User: The target is the PNPLA domain of Patatin-like protein 3 from Oryza sativa subsp. indica.

Target sequence: LSVDGGARPEDGLLAAAALVRLEAAVQRRAGSKAARLADFFDVAAGSGAGGVLAAMLFARGPCGRPMYSADDALGFLLRRVRRRGWSSRAGGLLRRPAGAFHKVFGELTLRDTVRPVLVPCYDLATRAPFLFSRADAAQSPAYDFRLRDACAATCAPSGGGAAVEASSVDGVTRITAVGSGVALGNPTAAAI

Starting nanobody sequence: EVQLVESGGGLVQPGGSLTLSCAASGFTVSTSSMAWYRQAPGKKRELVAGILSNGRTYYMDSVKGRFTISRDNAKNSVYLQMNSLRAEDTAVYYCATYQYDSSGVYAVWGQGTLVTVSS

This is the structural model for those sequences.
Amino acid sequence: LSVDGGARPEDGLLAAAALVRLEAAVQRRAGSKAARLADFFDVAAGSGAGGVLAAMLFARGPCGRPMYSADDALGFLLRRVRRRGWSSRAGGLLRRPAGAFHKVFGELTLRDTVRPVLVPCYDLATRAPFLFSRADAAQSPAYDFRLRDACAATCAPSGGGAAVEASSVDGVTRITAVGSGVALGNPTAAAI
Amino acid sequence: EVQLVESGGGLVQPGGSLTLSCAASGFTVSTSSMAWYRQAPGKKRELVAGILSNGRTYYMDSVKGRFTISRDNAKNSVYLQMNSLRAEDTAVYYCATYQYDSSGVYAVWGQGTLVTVSS
């Protein structure tokens, strides 16, 4: 499953809407509204907003089933776009737009997907592409990262904005990431 | 074959208005989600506005209150009404939709239409 969704999470709204249609189609073919895209694809891949969508669709829930439907992913992105107009005083009611990925993923890691997920970024420290991969995370804790960090990394502004620092769950691997941009090309090839 | 053709771009003064059109073929606009993107010189393509299949619309903050996306199901077309135009709105504007196949979801873009806001 390859998802091209643009750099920022809100840029993925159109892609998320198409994923809702695709999930509805697989549910009709399976004869089950409980069917999810992760049941029909061996790998999910995407960069930027596409990486967020791939991670959400493949994130493992409490019963070992996909935690989110495609509708849930669309709703998340829509709420991101709409939350800017809501601010309140009274101390404890201020909105926190940073941390949306924490709400979605909590402490889930690359190992906590139901099937392989591939999320590219660019590591400024090594000046090379970096790939968040469940396959690598399964082999070593040094390549296991929180999904919230992988999503933040792939969505970070490329071209010298605020980079995202991410560490593996064991602290051994540390990267300074920006979004992959065009440098990594199309992640679809990794999913075939 | 899915195709998108934008029109209605041109030169306009600051504070002016323009209406962009996107004619679709190869699919039904009323059952699909559509969006407008723009790309200014030297910048990445960015989302401007979208309309979901159920008619729900969304806008980026930079255009909210000035731009309106709409569709005409009889003409299989999507429109972007642009009011109170600013120099910062100068860009090539693209209509987009997403399709799916056995490998995933992918974007379909039009060729773009140039909007220049200049005194």

All structures and binding changes discussed here are computed predictions, not observations.

Quick sanity check on Y98S, numbering sequentially along each chain: gain, loss, or wash?

Model: A predicted loss. The binder's Y98, in CDR3, hydrogen-bonds to the backbone of target D4 and rests against D4, L14, A15 and A18. Serine removes the ring and leaves a small polar group near a mostly nonpolar patch. That may be a poor match, but the variant has no reliable pose to confirm it.

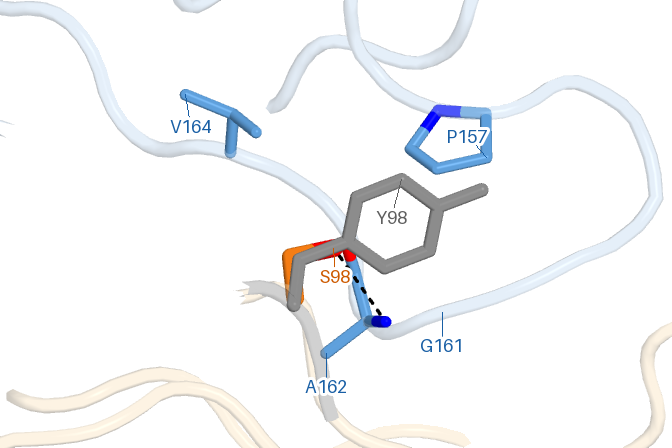
Y98S with the old binder laid onto the new pose, showing the old side chain in gray, the new one in orange, and target P157, G161, A162 and V164 in blue. Here and below, any dashes link polar atoms that lie close in one sampled model; only those that persist from model to model count as bonds in the text.

User: Predict the outcome of M34W on complex formation with the target.

Model: Complex formation is predicted to be disfavoured. M34, in the binder's CDR1, only grazes target L14. Tryptophan may be too bulky for this position, although no dependable bound structure emerges to show where the ring would go.

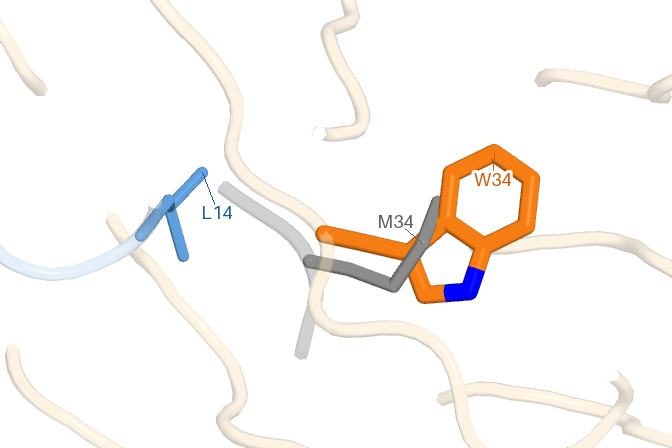
M34W beside target L14.

User: Is the T31I variant predicted to strengthen or weaken binding?

Model: Predicted to weaken it. CDR1 residue T31 lightly touches target R21, and with isoleucine the binder's placement becomes uncertain. A small polar side chain may suit the arginine's surroundings better, but so faint a contact explains little.

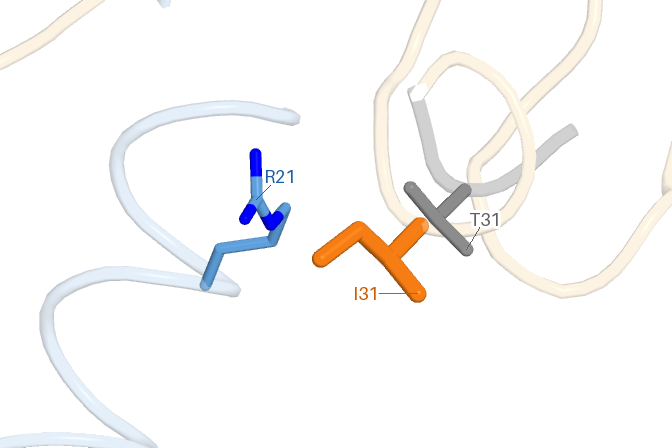
T31I beside target R21.

User: What's the binding outcome of Y100V?

Model: A predicted reduction. Y100, in CDR3, lies against R21 and L22 on a target helix. The valine variant cannot be placed with confidence, perhaps because its short, branched side chain fails to reach that surface.

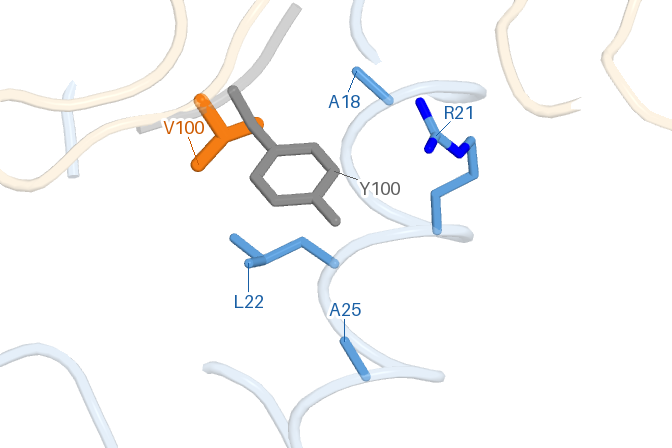
Y100V with target A18, R21, L22 and A25.

User: With S33A, would the binder hold onto the target more firmly?

Model: Yes, more firmly, according to the prediction. Serine and alanine at this CDR1 position both just brush target L14 and A17, so no new contact accounts for the gain. Removing a hydroxyl beside two nonpolar residues plausibly makes the site easier to bury. S33A joins the parent sequence.

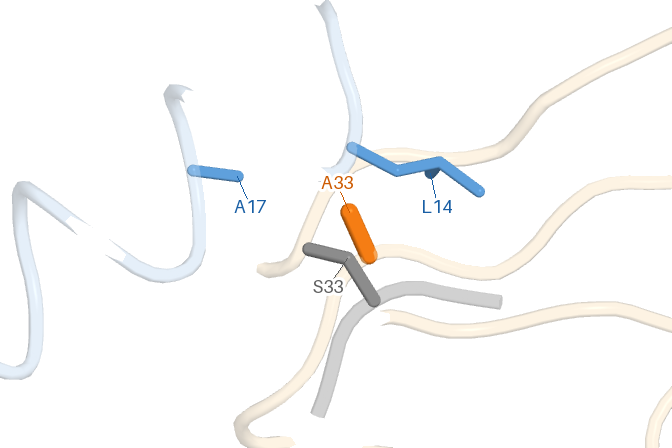
S33A with target L14 and A17.

User: Would swapping the parent sequence for the S32W variant improve our hit?

Model: No, it's predicted to be a lateral change. CDR1 residue S32 hydrogen-bonds to target R21, and tryptophan trades that bond for packing against the same arginine. The binder's framework also picks up contacts with target D11, S158 and P187. The gains and the loss may cancel, and the parent keeps serine.

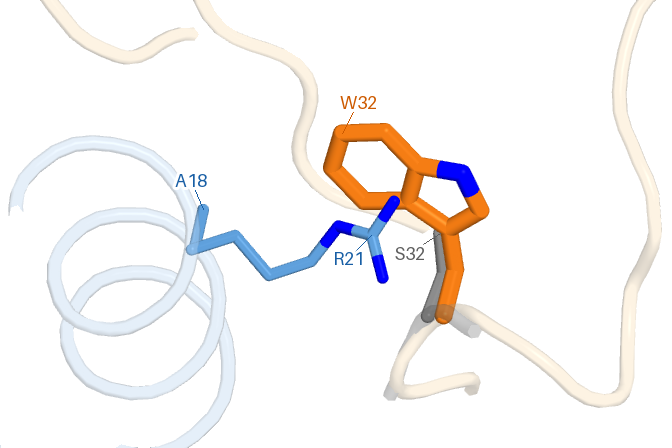
S32W with target A18 and R21.

User: Quick check on G104S: gain, loss, or wash?

Model: Probably a loss, though the prediction leaves some doubt. G104, in CDR3, skims L1 and S2 on a target strand. Serine sits more closely against S2, but the binder's neighbouring V105 gives up target V3 and A18 while gaining A15, and binder S32 loses its bond to target R21. Glycine's flexibility may help the loop seat properly.

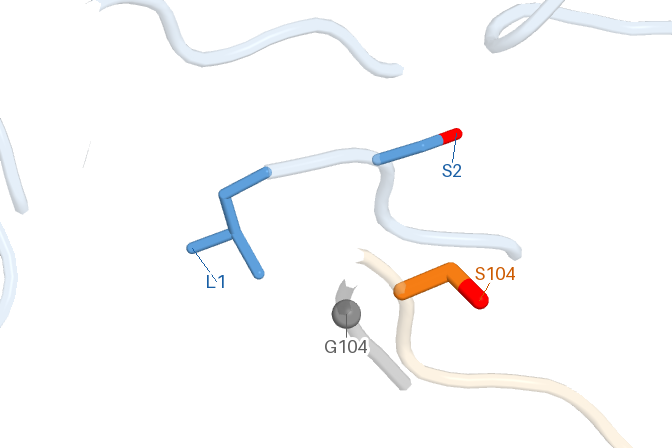
G104S with target L1 and S2.

User: How is S32Q expected to affect complex formation?

Model: Complex formation is predicted to be favoured. Glutamine keeps the hydrogen bond to target R21 and also packs against it, while the backbone of binder Y98 gains a bond to the same arginine. Serine offers the bond and tryptophan the packing, so glutamine's advantage may be that it supplies both. The parent sequence now carries S32Q/S33A.

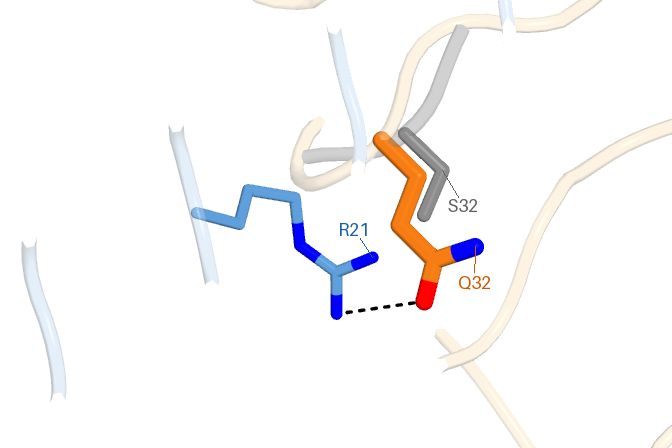
S32Q beside target R21.

User: Is A35Y predicted to strengthen or weaken binding?

Model: Predicted to weaken it greatly. The methyl group of A35, in CDR1, sits directly against target L14. A tyrosine ring probably has no room there, and the variant yields no trustworthy pose.

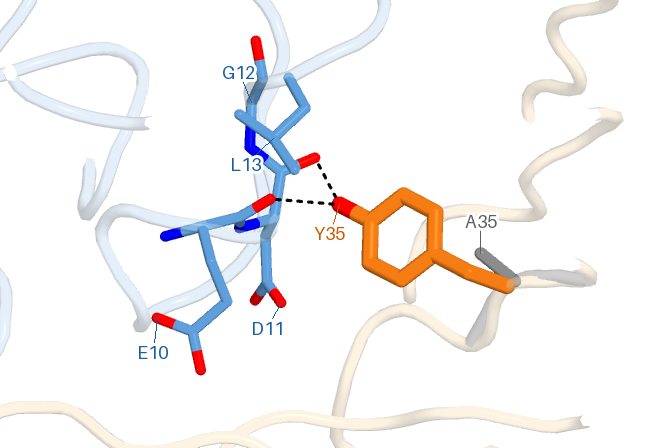
A35Y with the old binder laid onto the new pose, alongside target E10, D11, G12 and L13.

User: What's the binding outcome of V105Q?

Model: A large predicted reduction. V105, in CDR3, pairs its backbone with those of target S2 and D4, while its side chain nestles among target V3, A18 and L19. Glutamine brings a longer, polar group to this hydrophobic spot, which could upset the strand pairing too. Its own contacts cannot be reliably assigned.

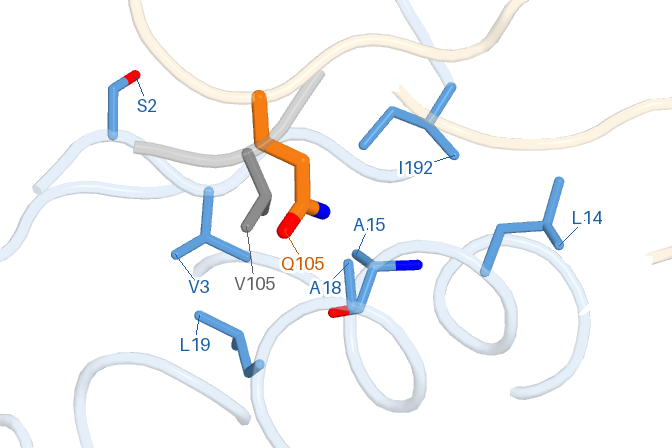
V105Q with target S2, V3, L14, A15, A18, L19 and I192.

User: Would A107N give the binder a firmer hold?

Model: No, the predicted hold is less firm. CDR3 residue A107 has marginal contact with target D4, whereas asparagine grazes target L14. Binder Y98 loses its hydrogen bond and packing with target D4, and binder Q32 stops packing on target R21. Some contacts form elsewhere, but the larger polar residue seems to unsettle its neighbours.

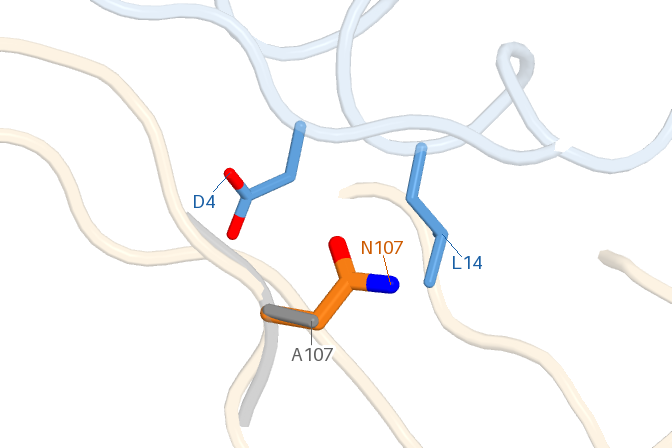
A107N with target D4 and L14.

User: Would replacing the parent sequence with the Y98A variant improve our hit?

Model: Yes, a large predicted improvement. Alanine gives up the tyrosine's contacts with target D4 and A15, but keeps the packing on L14 and the backbone hydrogen bond to R21. Binder M60 also comes to rest against target E10.

Those contacts alone don't explain so large a gain. One reading is that the ring crowds the interface and a small nonpolar residue lets it settle. Serine may fare differently because it is polar, though that variant also lacks the two CDR1 mutations. The parent sequence becomes S32Q/S33A/Y98A.

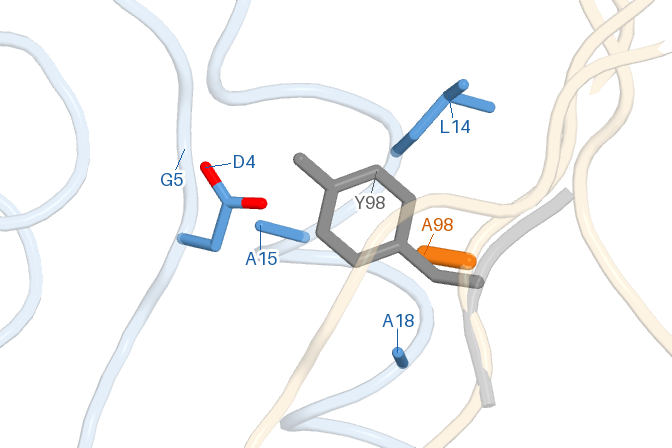
Y98A with target D4, G5, L14, A15 and A18.

User: And M34I: gain, loss, or wash?

Model: A predicted wash. Like methionine, isoleucine barely reaches target L14. New contacts from binder L52 to target L78 and from binder D61 to target S87 bring no clear benefit. This CDR1 position appears to tolerate a medium-sized hydrophobic residue better than tryptophan, and M34 stays.

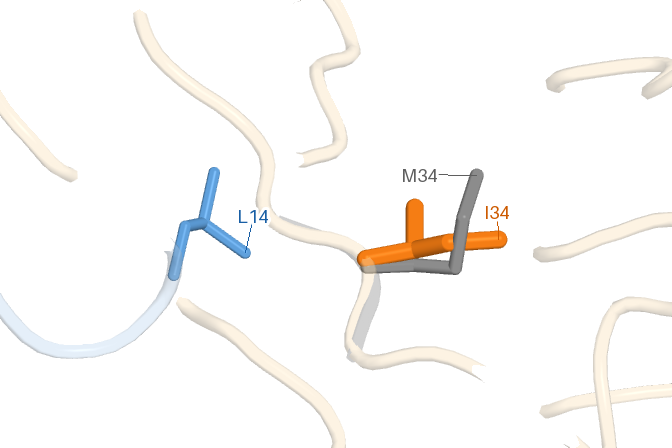
M34I beside target L14.

User: Predict the effect of S103G on complex formation.

Model: It is predicted to leave complex formation about unchanged. This CDR3 residue bonds to target S2 backbone to backbone, and glycine does the same, which suggests the side chain is dispensable. Framework contacts shift toward target L184 and G185 and away from E10 and R84. The parent retains S103.

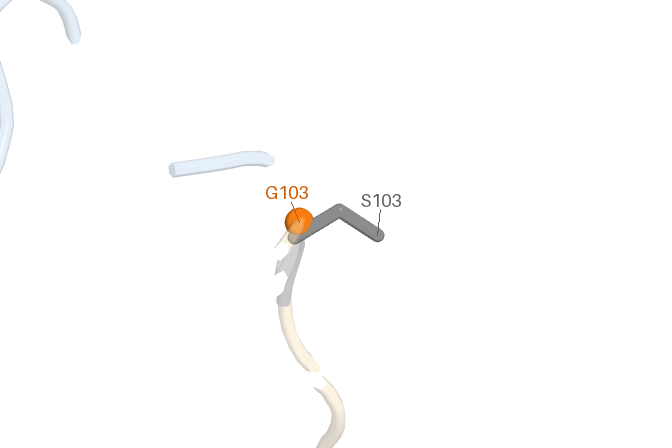
S103G, with no target residue close enough to be drawn.

User: Is the A98M variant predicted to strengthen or weaken binding?

Model: Predicted to weaken it. Methionine keeps alanine's contacts and adds target A15, but binder V105 loses its backbone bond to target D4, and binder Y37 switches from the side chain of target D11 to its backbone. As with tyrosine, extra bulk at position 98 seems to cost more than its packing returns.

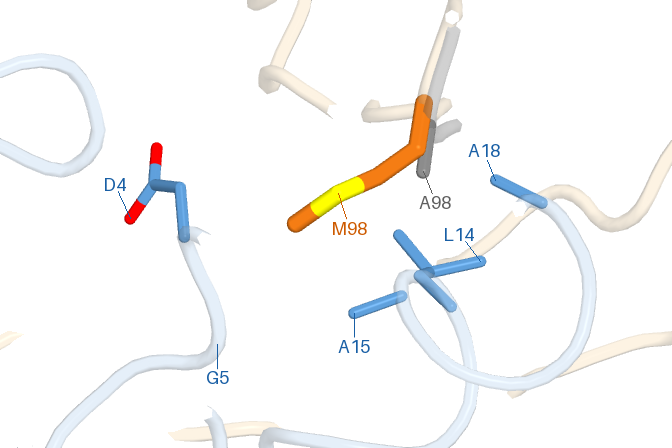
A98M with target D4, G5, L14, A15 and A18.

User: What does A96P do to binding?

Model: It gives a slight predicted reduction. At the base of CDR3, proline turns alanine's glancing contact with target L14 into closer packing, and binder D61 gains a salt bridge to target R84. However, binder Y37 loses its hydrogen bond to target D11, and binder Y58 leaves target L78. The rigid ring may subtly shift how the binder sits.

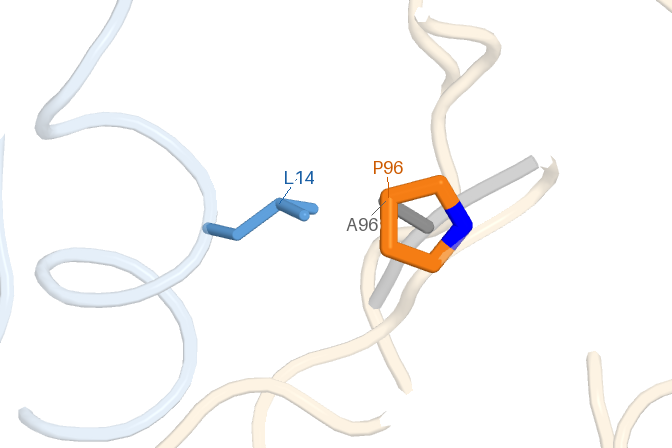
A96P beside target L14.

User: With V105F, would the binder grip the target more firmly?

Model: No, it is predicted to grip far less firmly. In the current parent, valine fits against target A15, A18 and L19 while its backbone pairs with S2 and D4. Phenylalanine is also hydrophobic, yet produces no convincing pose. Together with the glutamine variant, this suggests a site with little room beyond valine.

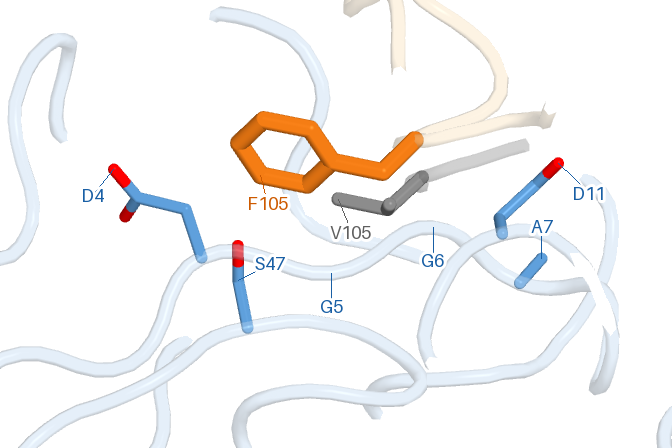
V105F with the old binder laid onto the new pose, alongside target D4, G5, G6, A7, D11 and S47.

User: Would moving from the parent sequence to Y58M improve our hit?

Model: No, a predicted setback. Y58, in CDR2, spans target L13, L78 and V81, whereas methionine reaches only L13. Binder L52 picks up target L13 and L78, but binder L47 and M60 both lose target E10. The broad aromatic ring appears better at bridging these helical surfaces than a flexible chain.

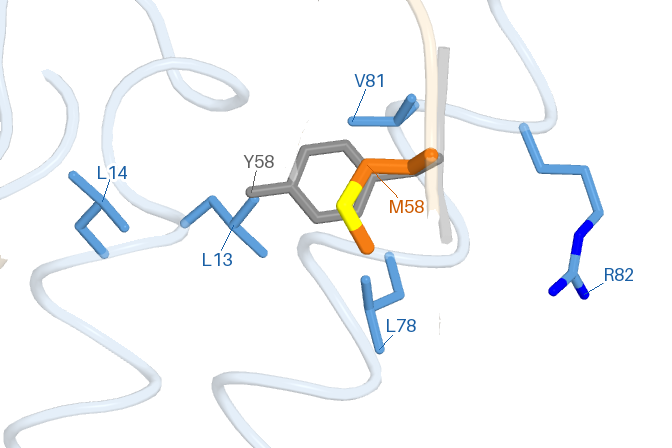
Y58M with target L13, L14, L78, V81 and R82.

User: Quick sanity check on Y100L: gain, loss, or wash?

Model: A wash in predicted binding. Leucine keeps the contact with target L22 and exchanges R21 for A18, while binder Q32 and A98 lose their hydrogen bonds to target R21. Since leucine is tolerated and valine fares worse in the starting design, reach may matter more here than aromaticity. Y100 stays.

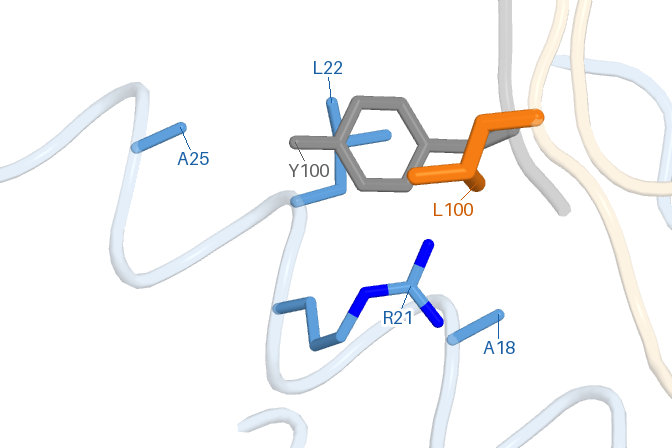
Y100L with target A18, R21, L22 and A25.

User: Which design comes out best, and what does this target want from a binder?

Model: The best is S32Q/S33A/Y98A, which has a confidently modelled interface and is predicted to bind far better than the starting nanobody.

Final sequence: EVQLVESGGGLVQPGGSLTLSCAASGFTVSTQAMAWYRQAPGKKRELVAGILSNGRTYYMDSVKGRFTISRDNAKNSVYLQMNSLRAEDTAVYYCATAQYDSSGVYAVWGQGTLVTVSS

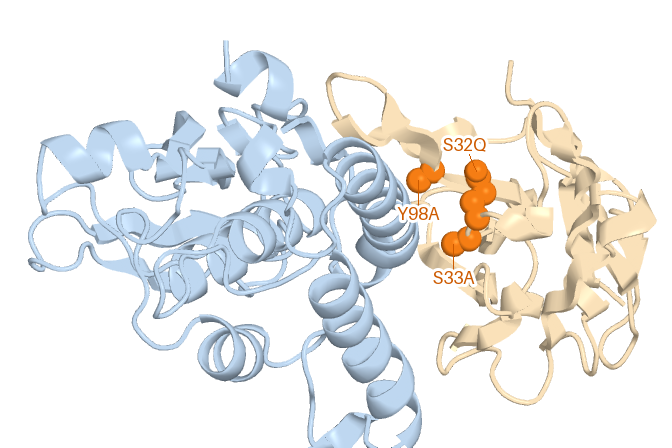
The whole final complex, with the target in pale blue, the binder in pale orange and the side chains of S32Q/S33A/Y98A as orange spheres.

The predictions favour small nonpolar binder residues facing the target helix around L14, with alanine at positions 33, 35 and 98. Further along that helix, target R21 is best served by binder Q32, which both bonds and packs, and target L22 by a long side chain, tyrosine or leucine, at binder position 100.

They also favour keeping the CDR3 backbone at 103 and 105 paired with the target's S2 and D4, with compact valine at 105 and probably glycine at 104. Aromatic Y58 covers the target's L13, L78 and V81 patch, while framework Y37, L47 and M60 meet target D11 and E10.

The changes predicted to be worth avoiding in the binder are large rings at 34, 35 and 105, bulk at 98, and polar replacements at 98, 105 and 107, along with isoleucine at 31, methionine at 58, valine at 100 and, mildly, proline at 96. On this surface, a close fit appears to count for more than added contact.